Side-chain substitutions in an antibody Fv modelled against a Flavobacterium DUF6150 family protein

The site on this target, a DUF6150 family protein from Flavobacterium, sets aromatic and aliphatic side chains beside amides and charges of both signs. A binder must therefore cover nonpolar surface while finding partners for the polar groups it shields from water. Every structure here is a prediction, and every binding outcome is inferred from those structures without any measurement.

Target sequence: MKKILFTTCFLISFCGYSQEYHIDNTNINSFKVYEVNAPEQADVFVFFVKNKGQINKKYCWFIGKRTATSSPIRYVYFPQQADLKIYRVKIKEQAGYKKGG

Starting Fv: VH: EVTLKESGPALVKPTQTLTLTCTFSGFSLSTDEVGVGWIRQPPGKALEWLANIYSKDFKFYNPSLKNRLTISKDTSKNQVVLTMTNMDPVDTATYYCARIGEERLGVWGQGTMVTVSS VL: DIQMTQSPSSLSASVGDRVTITCLASEDIYDQLAWYQQKPGKAPKLLIYAADNLQSGVPSRFSGSGSGTDYTLTISSLQPEDFATYYCQQSRKSIWTFGGGTKVEIK

Modelled complex:
């Protein structure tokens, strides 16, 4: 019984590391982002945190040095190349908001 | 090779709408890897970015111009058009278009001087 | 908006001098910075892109350096054709900004 709950928590914890990134401009598999200055042009709002311990929800991102748990990310020069267009917010509660709903 | 040329009126009266055309050759805005930007420069002053348009019709504008700007493209004519409404004497400047390549504005048009005066 | 503070606004120098021009960004721009040269009556000409990459055809006396918020253009030995105005420009986000320019004049 309790081992099943631990396994479930481990999988959830492992998925939670997707909010920790490092810059890798040479990796073909890097997650490609383009930052916009206007919220209506973004796919999602992102709040940047100062360290990985402050990650407490989706779209609260930490970008730091490469670690065993960080995923590669890069800022693309052309918006059409991006996997995600982001708008940086100054209020953590706004992380995850999208234009029009 | 790659060239861009600005065209439009040299003189505009206050409150009128300015329409500028950038005609280019040596590249196509049908590709994912290119864009065209507009920059202006009042006489004796710094460069000011106005707007970008990309091959997938992404558009971005200088927010200080209060939605006065509209940028569009006609890929069949190799043209980009910038429209700026409610012109004022402070908008007197040389207007440039330039090709947006990887991480740079590598090729610029010669510029066209627009004077806004009664 | 990312503000670009360029300094000095003007300088006087002699042929052969080492010239240094700086740009400070109001936030990290991750080396997404270009330097342009502009002579009177001419369009700007790209010198440096991505902070430290020399554009093809630009003399090797021009170099770019810096990271984060602090960036520098250096002319190692000023030549007569280098008297011009120089601009930095960031492309980090969808809204682009230029520095105020640095006019390099004959002393």
């Amino acid at each position: 019984m309790k081992k099943i709950l631990f396994t479930t928590c481990f999988l959830i914890s492992f998925c939670g590391y997707s909010q920790e990134y490092h810059i890798d401009n040479t990796n073909i598999n890097s997650f490609k982002v383009y930052e916009v200055n206007a919220p209506e042009q973004a796919d999602v709002f992102v709040f940047f945190v100062k360290n990985k311990g402050q990650i407490n929800k989706k779209y609260c991102w930490f970008i730091g040095k490469r670690t065993a748990t960080s995923s590669p990310i890069r800022y693309v020069y052309f918006p059409q190349q991006a996997d995600l267009k982001i708008y940086r917010v100054k209020i953590k509660e706004q992380a995850g908001y999208k234009k029009g709903g | 090779e790659v060239t861009l040329k600005e065209s439009g009126p040299a003189l505009v009266k206050p409150t009128q709408t300015l329409t500028l055309t950038c005609t280019f050759s040596g590249f196509s805005l049908s590709t994912d890897e290119v864009g065209v930007g507009w920059i202006r420069q009042p006489p004796g002053k710094a460069l000011e970015w106005l707007a970008n348009i990309y091959s997938k019709d992404f558009k971005f504008y200088n927010p200080s111009l209060k939605n006065r700007l509209t940028i569009s493209k006609d890929t069949s004519k190799n043209q980009v058009v910038l429209t700026m409404t409610n012109m004022d004497p402070v908008d007197t400047a040389t207007y440039y278009c330039a090709r947006i390549g990887e991480e740079r504005l590598g090729v610029w048009g010669q510029g066209t001087m627009v004077t806004v005066s009664s | 908006d990312i503000q670009m503070t360029q300094s000095p606004s003007s300088l006087s120098a002699s042929v052969g001098d080492r010239v240094t021009i700086t740009c400070l960004a109001s936030e990290d721009i991750y080396d997404q910075l270009a330097w342009y040269q502009q002579k009177p009556g001419k369009a700007p000409k790209l010198l440096i892109y991505a902070a430290d990459n020399l554009q093809s055809g630009v003399p090797s006396r021009f170099s770019g350096s810096g990271s984060g918020t602090d960036y520098t253009l250096t002319i190692s030995s000023l030549q007569p054709e280098d008297f011009a105005t120089y601009y930095c420009q960031q492309s980090r986000k969808s809204i682009w900004t230029f520095g105020g320019g640095t006019k390099v004049e004959i002393k």

HC and LC mark the binder's heavy and light chains, and numbering is sequential along each chain rather than by an antibody scheme. Each variant is ranked against the parent, the best design up to that point.

Trial 1. Changing HC glycine 101 to glutamate, in CDR-H3, is predicted to diminish binding. The glycine lies just within reach of target Tyr77 and Phe78, and the variant cannot be placed reliably. A charged side chain may crowd these rings, or the loop may need the backbone freedom of glycine. The starting design remains the parent.

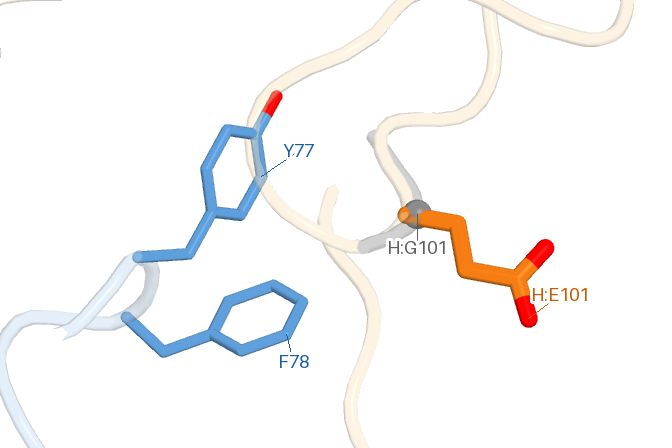
HC glycine 101 to glutamate, overlaid on the parent's pose, with the old residue in gray, the new one in orange and target Tyr77 and Phe78 in blue. Only one of the repeated predictions is pictured each time, with dashes for its possible hydrogen bonds; a bond that most other predictions lack is treated as absent in the text.

Trial 2. HC serine 55 to tyrosine and phenylalanine 58 to tyrosine in CDR-H2, with HC glutamate 102 to tyrosine in CDR-H3, are computed to be highly unfavorable. In the parent, HC Ser55 hydrogen-bonds to target Gln80, HC Phe58 rests against target Pro79, Gln80 and Lys85, and HC Glu102 grazes target Tyr77 and Phe78. Added bulk could explain why no dependable complex emerges, but no single tyrosine can be blamed. All are dropped.

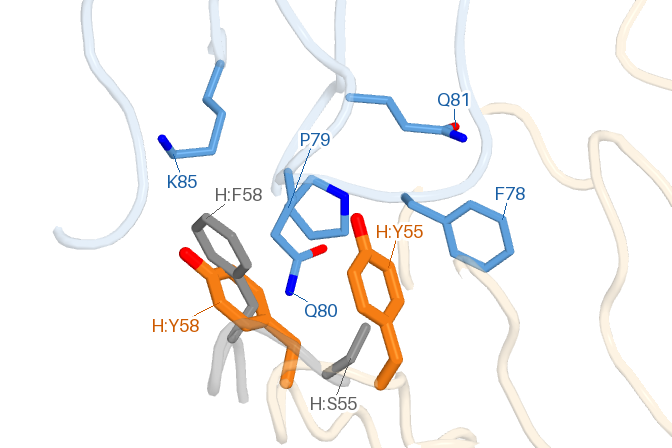
HC phenylalanine 58 to tyrosine and serine 55 to tyrosine, near target Pro79, Gln80 and Lys85.

Trial 3. A variant with HC arginine 104 to tyrosine in CDR-H3, plus LC arginine 92 to tyrosine and lysine 93 to valine in CDR-L3, is far less likely to bind, by the model. Both original LC residues form salt bridges with target Glu35, while the backbone of HC Arg104 hydrogen-bonds to target Tyr77. Losing the carboxylate's partners is a plausible cause, though the variant's geometry is uncertain and the substitutions are not separated. The parent stands.

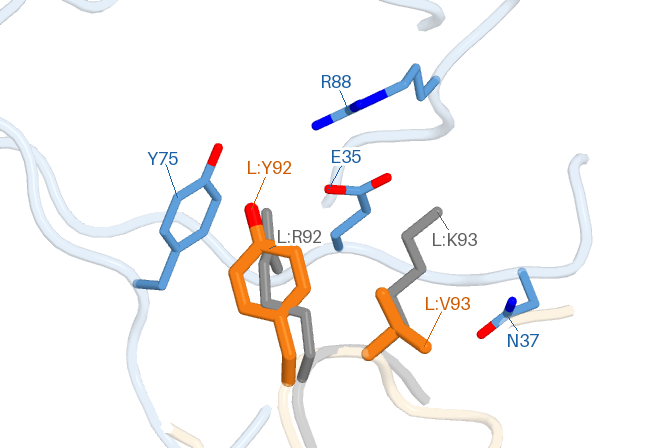
LC arginine 92 to tyrosine and lysine 93 to valine, overlaid on the parent's pose near target Glu35, Asn37, Tyr75 and Arg88.

Trial 4. HC tyrosine 54 to isoleucine, in CDR-H2, is expected to reduce affinity sharply. The tyrosine lies against target Phe78 and Pro79, whose rings are natural partners for a flat aromatic face. A shorter, branched side chain probably cannot cover the same surface, although there is no reliable pose to confirm this. Tyrosine stays.

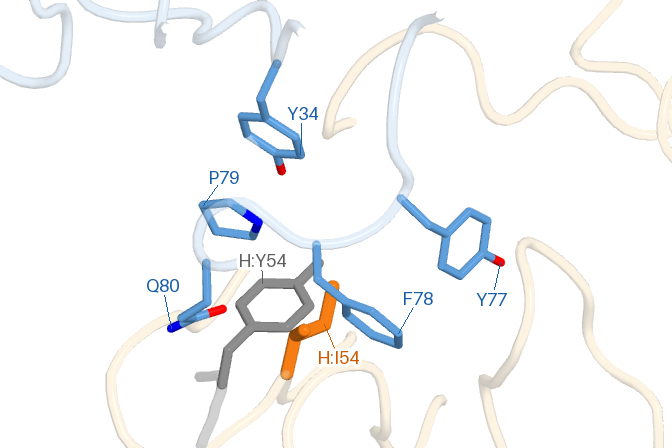
HC tyrosine 54 to isoleucine, with target Tyr77, Phe78 and Pro79.

Trial 5. Combining HC glutamate 103 to arginine in CDR-H3 with LC serine 94 to threonine and isoleucine 95 to serine in CDR-L3 is predicted to diminish binding greatly. HC Glu103 contacts target Tyr77 in the parent, and both LC residues hydrogen-bond to target Asn37, the isoleucine through its backbone. Without a trustworthy structure, the charge reversal cannot be disentangled from the changes in CDR-L3. The combination is set aside.

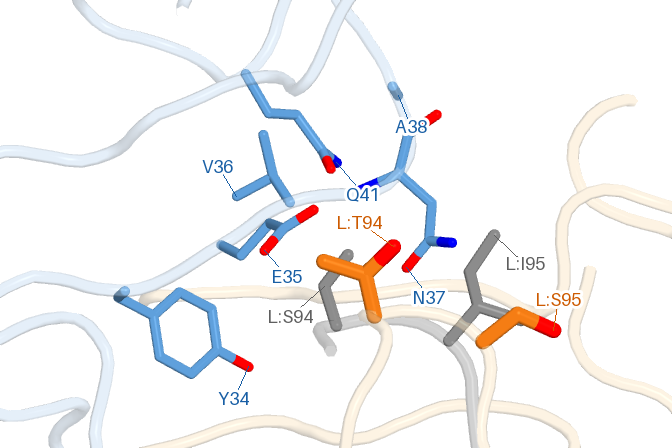
LC serine 94 to threonine and isoleucine 95 to serine, overlaid on the parent's pose along target Tyr34 to Ala38.

Trial 6. With HC glutamate 33 to aspartate in CDR-H1, LC arginine 92 to lysine and LC serine 94 to asparagine, the Fv is expected to be a much weaker binder. The original residues hydrogen-bond to target Gln81, Tyr75 and Asn37, respectively. Each substitution preserves charge but alters reach or shape, which may matter for such directional bonds. The variant's placement is unresolved, and the parent is kept.

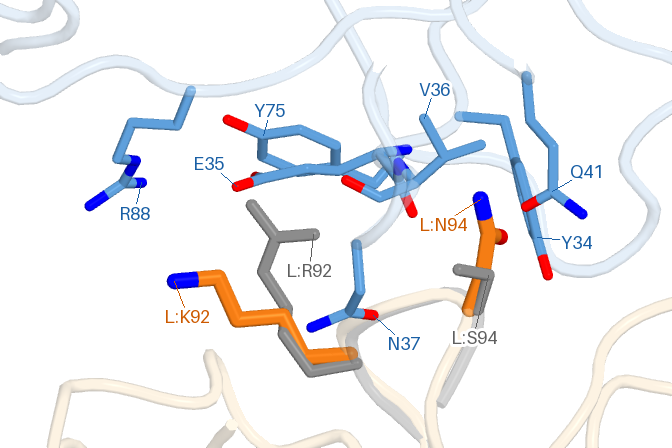
LC serine 94 to asparagine and arginine 92 to lysine, overlaid on the parent's pose near target Glu35, Asn37 and Tyr75.

Trial 7. LC lysine 93 to aspartate is computed to be strongly unfavorable. The lysine pairs with target Glu35 but also lies near the positive charge of target Arg88. Aspartate could ease that repulsion, yet it would put an acid beside an acid. No clear pose results, but the outcome suggests that the target's glutamate is the more influential neighbor. Lysine is retained.

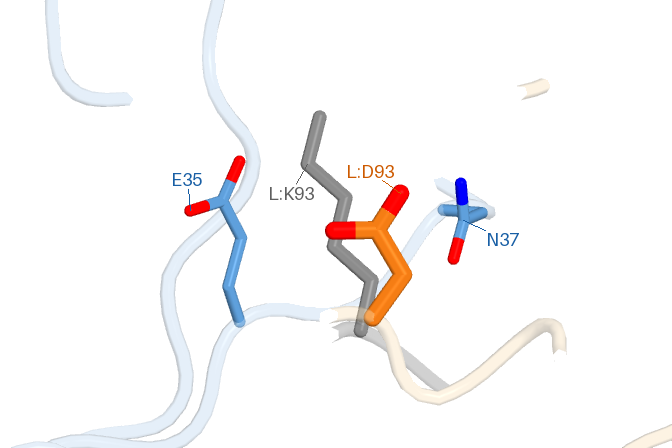
LC lysine 93 to aspartate, overlaid on the parent's pose beside target Glu35 and Asn37.

Trial 8. On its own, LC serine 94 to asparagine is expected to reduce affinity substantially. The serine nestles against target Tyr34 and Val36, bonds backbone to backbone with target Glu35, and hydrogen-bonds to both the backbone and side chain of target Asn37. A larger amide probably does not fit this network. The substitution yields no dependable pose and is rejected; it could by itself account for trial 6.

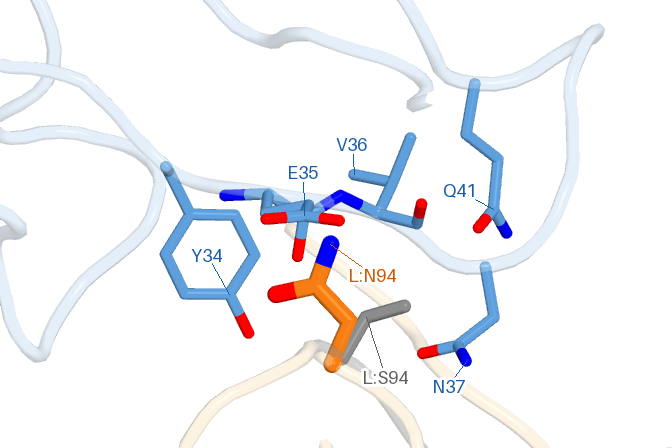
LC serine 94 to asparagine, overlaid on the parent's pose along target Tyr34 to Asn37.

Trial 9. LC serine 94 to tyrosine makes the Fv much less likely to bind, by the model. Tyrosine keeps a hydroxyl but carries it far from where serine meets target Asn37. Although the bound arrangement is uncertain, this result and the preceding one both suggest a tight limit on size. Serine remains.

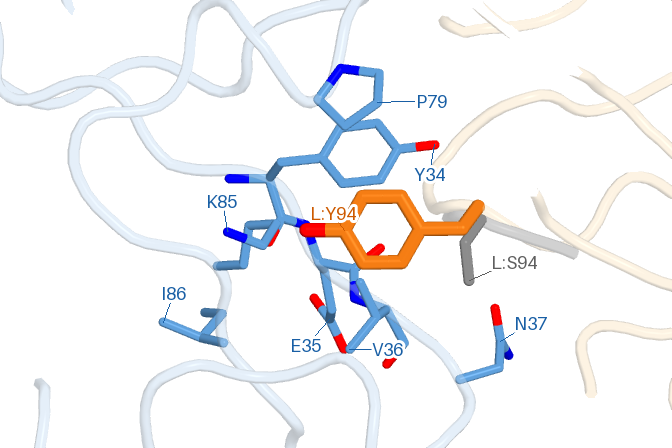
LC serine 94 to tyrosine, overlaid on the parent's pose near target Tyr34, Asn37, Pro79 and Lys85.

Trial 10. In CDR-H3, HC isoleucine 100 to aspartate is predicted to diminish binding severely. Isoleucine offers a nonpolar surface to target Tyr77, whereas a carboxylate would be costly to strip of water there. It might also disturb the loop, and the poorly defined complex cannot distinguish these explanations. The parent is unchanged.

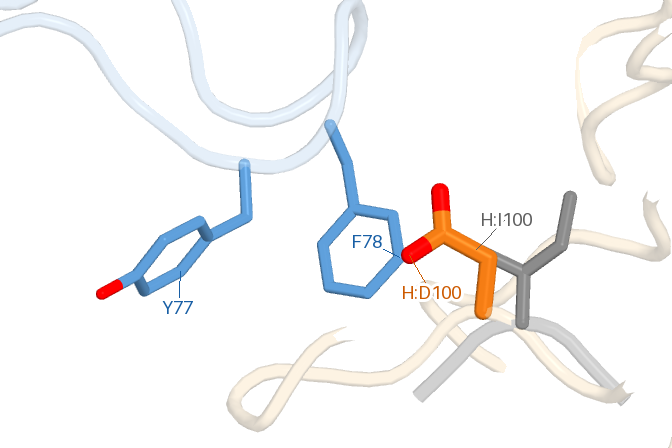
HC isoleucine 100 to aspartate, with target Tyr77 and Phe78.

Trial 11. LC lysine 93 to arginine leaves predicted binding about the same. Arginine preserves both the salt bridge with target Glu35 and the proximity to target Arg88, while contact with target Asn37 lapses. Read with trial 7, this suggests that positive charge matters more than the group carrying it. The parent keeps lysine.

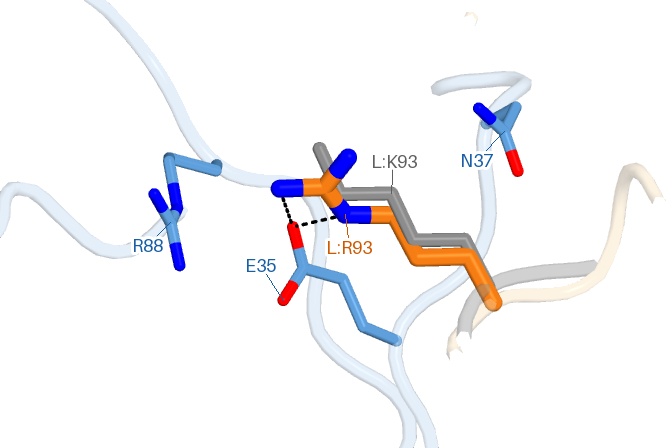
LC lysine 93 to arginine, with target Glu35, Asn37 and Arg88.

Trial 12. LC isoleucine 95 to serine is predicted to boost binding greatly. Serine still touches target Asn37 but loses the backbone hydrogen bond to it, and the backbone of HC Tyr61 forms one instead. HC Glu33 gains contact with target Phe78. At target Tyr77, HC Arg104 trades its backbone hydrogen bond for packing, while HC Ile100 and Glu103 lose contact. The smaller residue may let the interface settle differently, though these exchanges do not clearly explain so large a gain. The result points to the other substitutions, or their combination with this one, as the problem in trial 5. This variant becomes the parent.

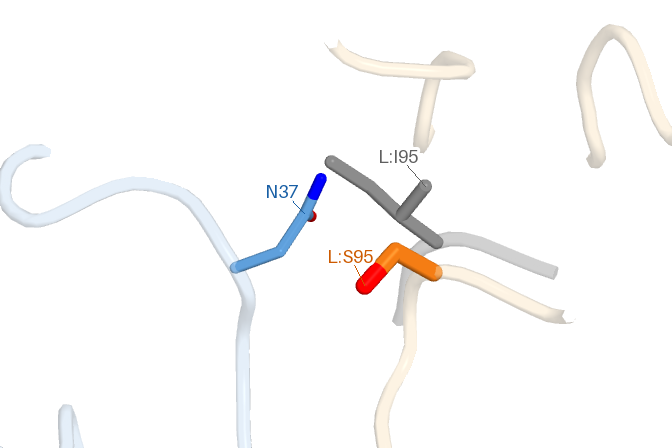
LC isoleucine 95 to serine, beside target Asn37.

Trial 13. HC glutamate 33 to glycine is expected to give a far weaker binder. In the new parent, the glutamate lies against target Phe78 and Gln81 and hydrogen-bonds to the latter. Glycine has no side chain for these contacts and may also loosen CDR-H1. The variant cannot be positioned with confidence and is discarded.

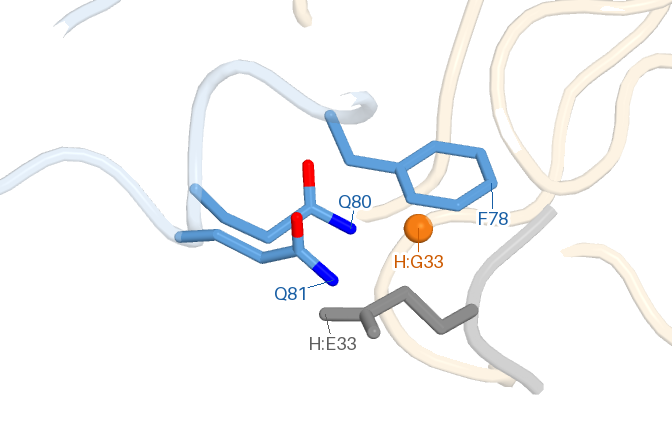
HC glutamate 33 to glycine, overlaid on the parent's pose near target Phe78, Gln80 and Gln81.

Trial 14. Together, HC glutamate 33 to aspartate, LC glutamine 32 to methionine in CDR-L1 and LC lysine 93 to arginine are expected to enhance affinity. HC Asp33 keeps the contact with target Phe78 and the hydrogen bond to target Gln81. LC Met32 gives up a hydrogen bond to the backbone of target Tyr75 and instead lies against target Tyr75 and Tyr77, a suitable setting for a flexible thioether. LC Arg93 touches target Asn37 and forms a salt bridge with target Glu35, which the lysine in this parent merely contacts, although it also sits near target Arg88. The gain cannot be assigned to any one substitution, and all three pass into the new parent.

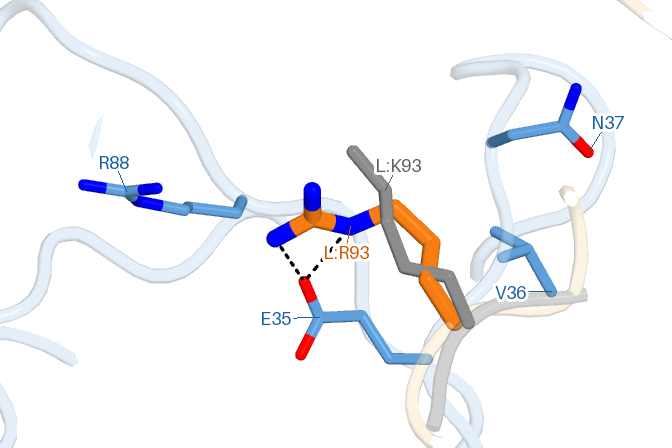
LC lysine 93 to arginine, with target Glu35, Val36, Asn37 and Arg88.

Trial 15. LC methionine 32 to tryptophan is computed to be very unfavorable. The indole keeps the contacts with target Tyr75 and Tyr77 and adds target Val76. Elsewhere, HC Ser55, Tyr61 and Arg104 lose hydrogen bonds to target Gln80, Asn37 and Tyr77, respectively, while the CDR-L3 backbone gains bonds to target Asn37 and HC Glu103 meets target Tyr77. The rigid ring may improve local coverage at the expense of heavy-chain alignment. Methionine stays.

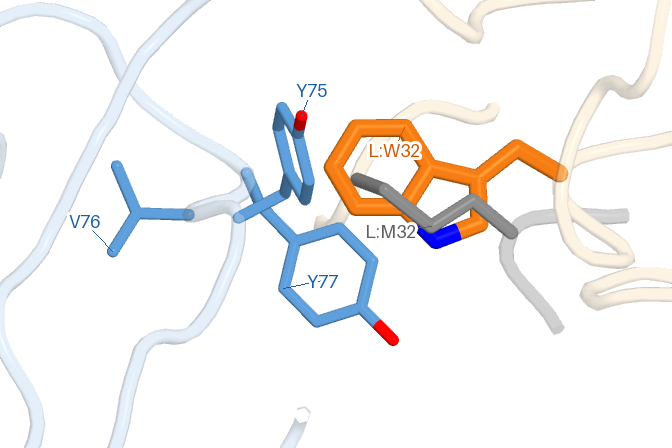
LC methionine 32 to tryptophan, with target Tyr75, Val76 and Tyr77.

Trial 16. HC aspartate 32 to leucine, in CDR-H1, has little effect on expected affinity. Either residue only brushes target Gln80, so the position appears peripheral. New packing elsewhere on target Tyr77 and Phe78 may offset several losses, including the salt bridge between framework HC Lys66 and target Glu40. The substitution is not carried forward.

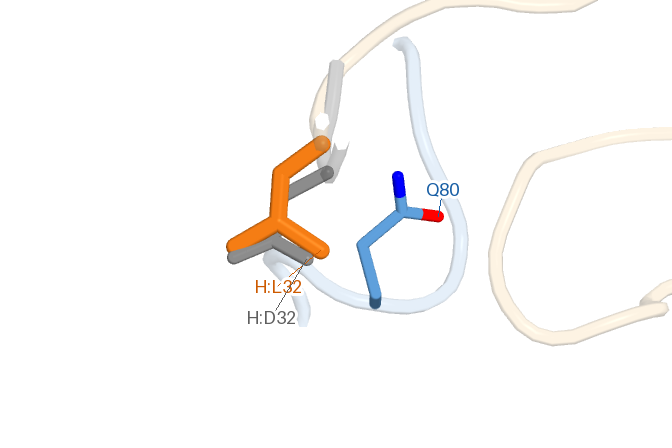
HC aspartate 32 to leucine, near target Gln80.

Trial 17. The variant with HC phenylalanine 60 to leucine in CDR-H2, HC arginine 104 to methionine and LC tyrosine 30 to isoleucine in CDR-L1 is far less likely to bind, by the model. HC Phe60 spans target Tyr34, Val36, Gln41 and Pro79, of which leucine reaches only the tyrosine. HC Met104 still touches target Tyr77 but lacks arginine's hydrogen bond to its backbone. LC Ile30 keeps target Ile23 and Tyr75 but loses target Ile63. Each substitution thins the interface, and their separate costs are unknown. The parent is retained.

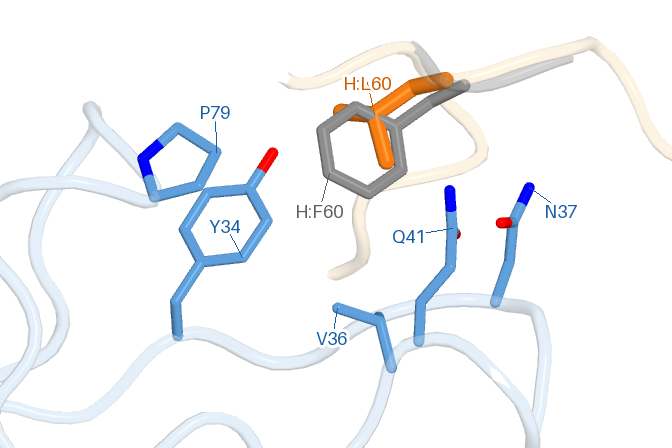
HC phenylalanine 60 to leucine, with target Tyr34, Val36, Gln41 and Pro79.

The highest-ranked design is the variant from trial 14, which differs from the start in carrying HC Asp33 and LC Met32, Arg93 and Ser95. Its interface is modelled with confidence, and it is expected to be a much stronger binder than the starting Fv.

Final Fv: VH: EVTLKESGPALVKPTQTLTLTCTFSGFSLSTDDVGVGWIRQPPGKALEWLANIYSKDFKFYNPSLKNRLTISKDTSKNQVVLTMTNMDPVDTATYYCARIGEERLGVWGQGTMVTVSS VL: DIQMTQSPSSLSASVGDRVTITCLASEDIYDMLAWYQQKPGKAPKLLIYAADNLQSGVPSRFSGSGSGTDYTLTISSLQPEDFATYYCQQSRRSSWTFGGGTKVEIK

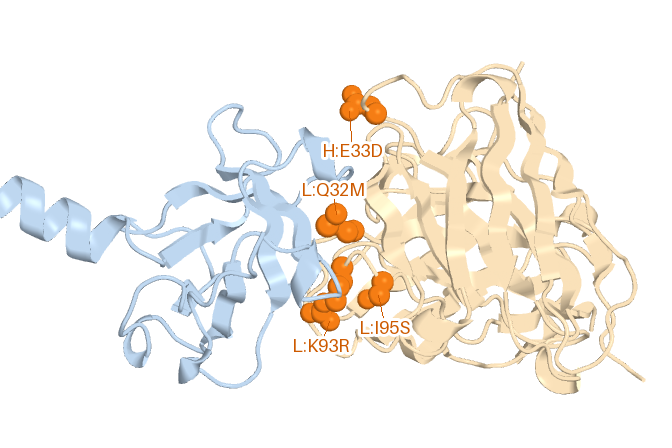
The final complex, with the target in pale blue, the binder in pale orange and the side chains that differ from the start as orange spheres.

Along target Tyr34 to Asn37, the predictions favor a CDR-L3 that combines positive charge with small polar side chains. This means basic residues at LC 92 and 93 facing target Glu35, and serines at LC 94 and 95 beside target Asn37. Over the target's nonpolar surface, they favor an aromatic ring at HC 54 and flexible methionine over tryptophan at LC 32. HC 33 is best served by a side chain that can hydrogen-bond to target Gln81, as either acid does. The rings at HC 58, HC 60 and LC 30 and the arginine at HC 104 also carry the modelled interface, although they are varied only in combinations. The predictions argue against acids at LC 93, HC 100 and HC 101, larger residues at LC 94, and glycine at HC 33.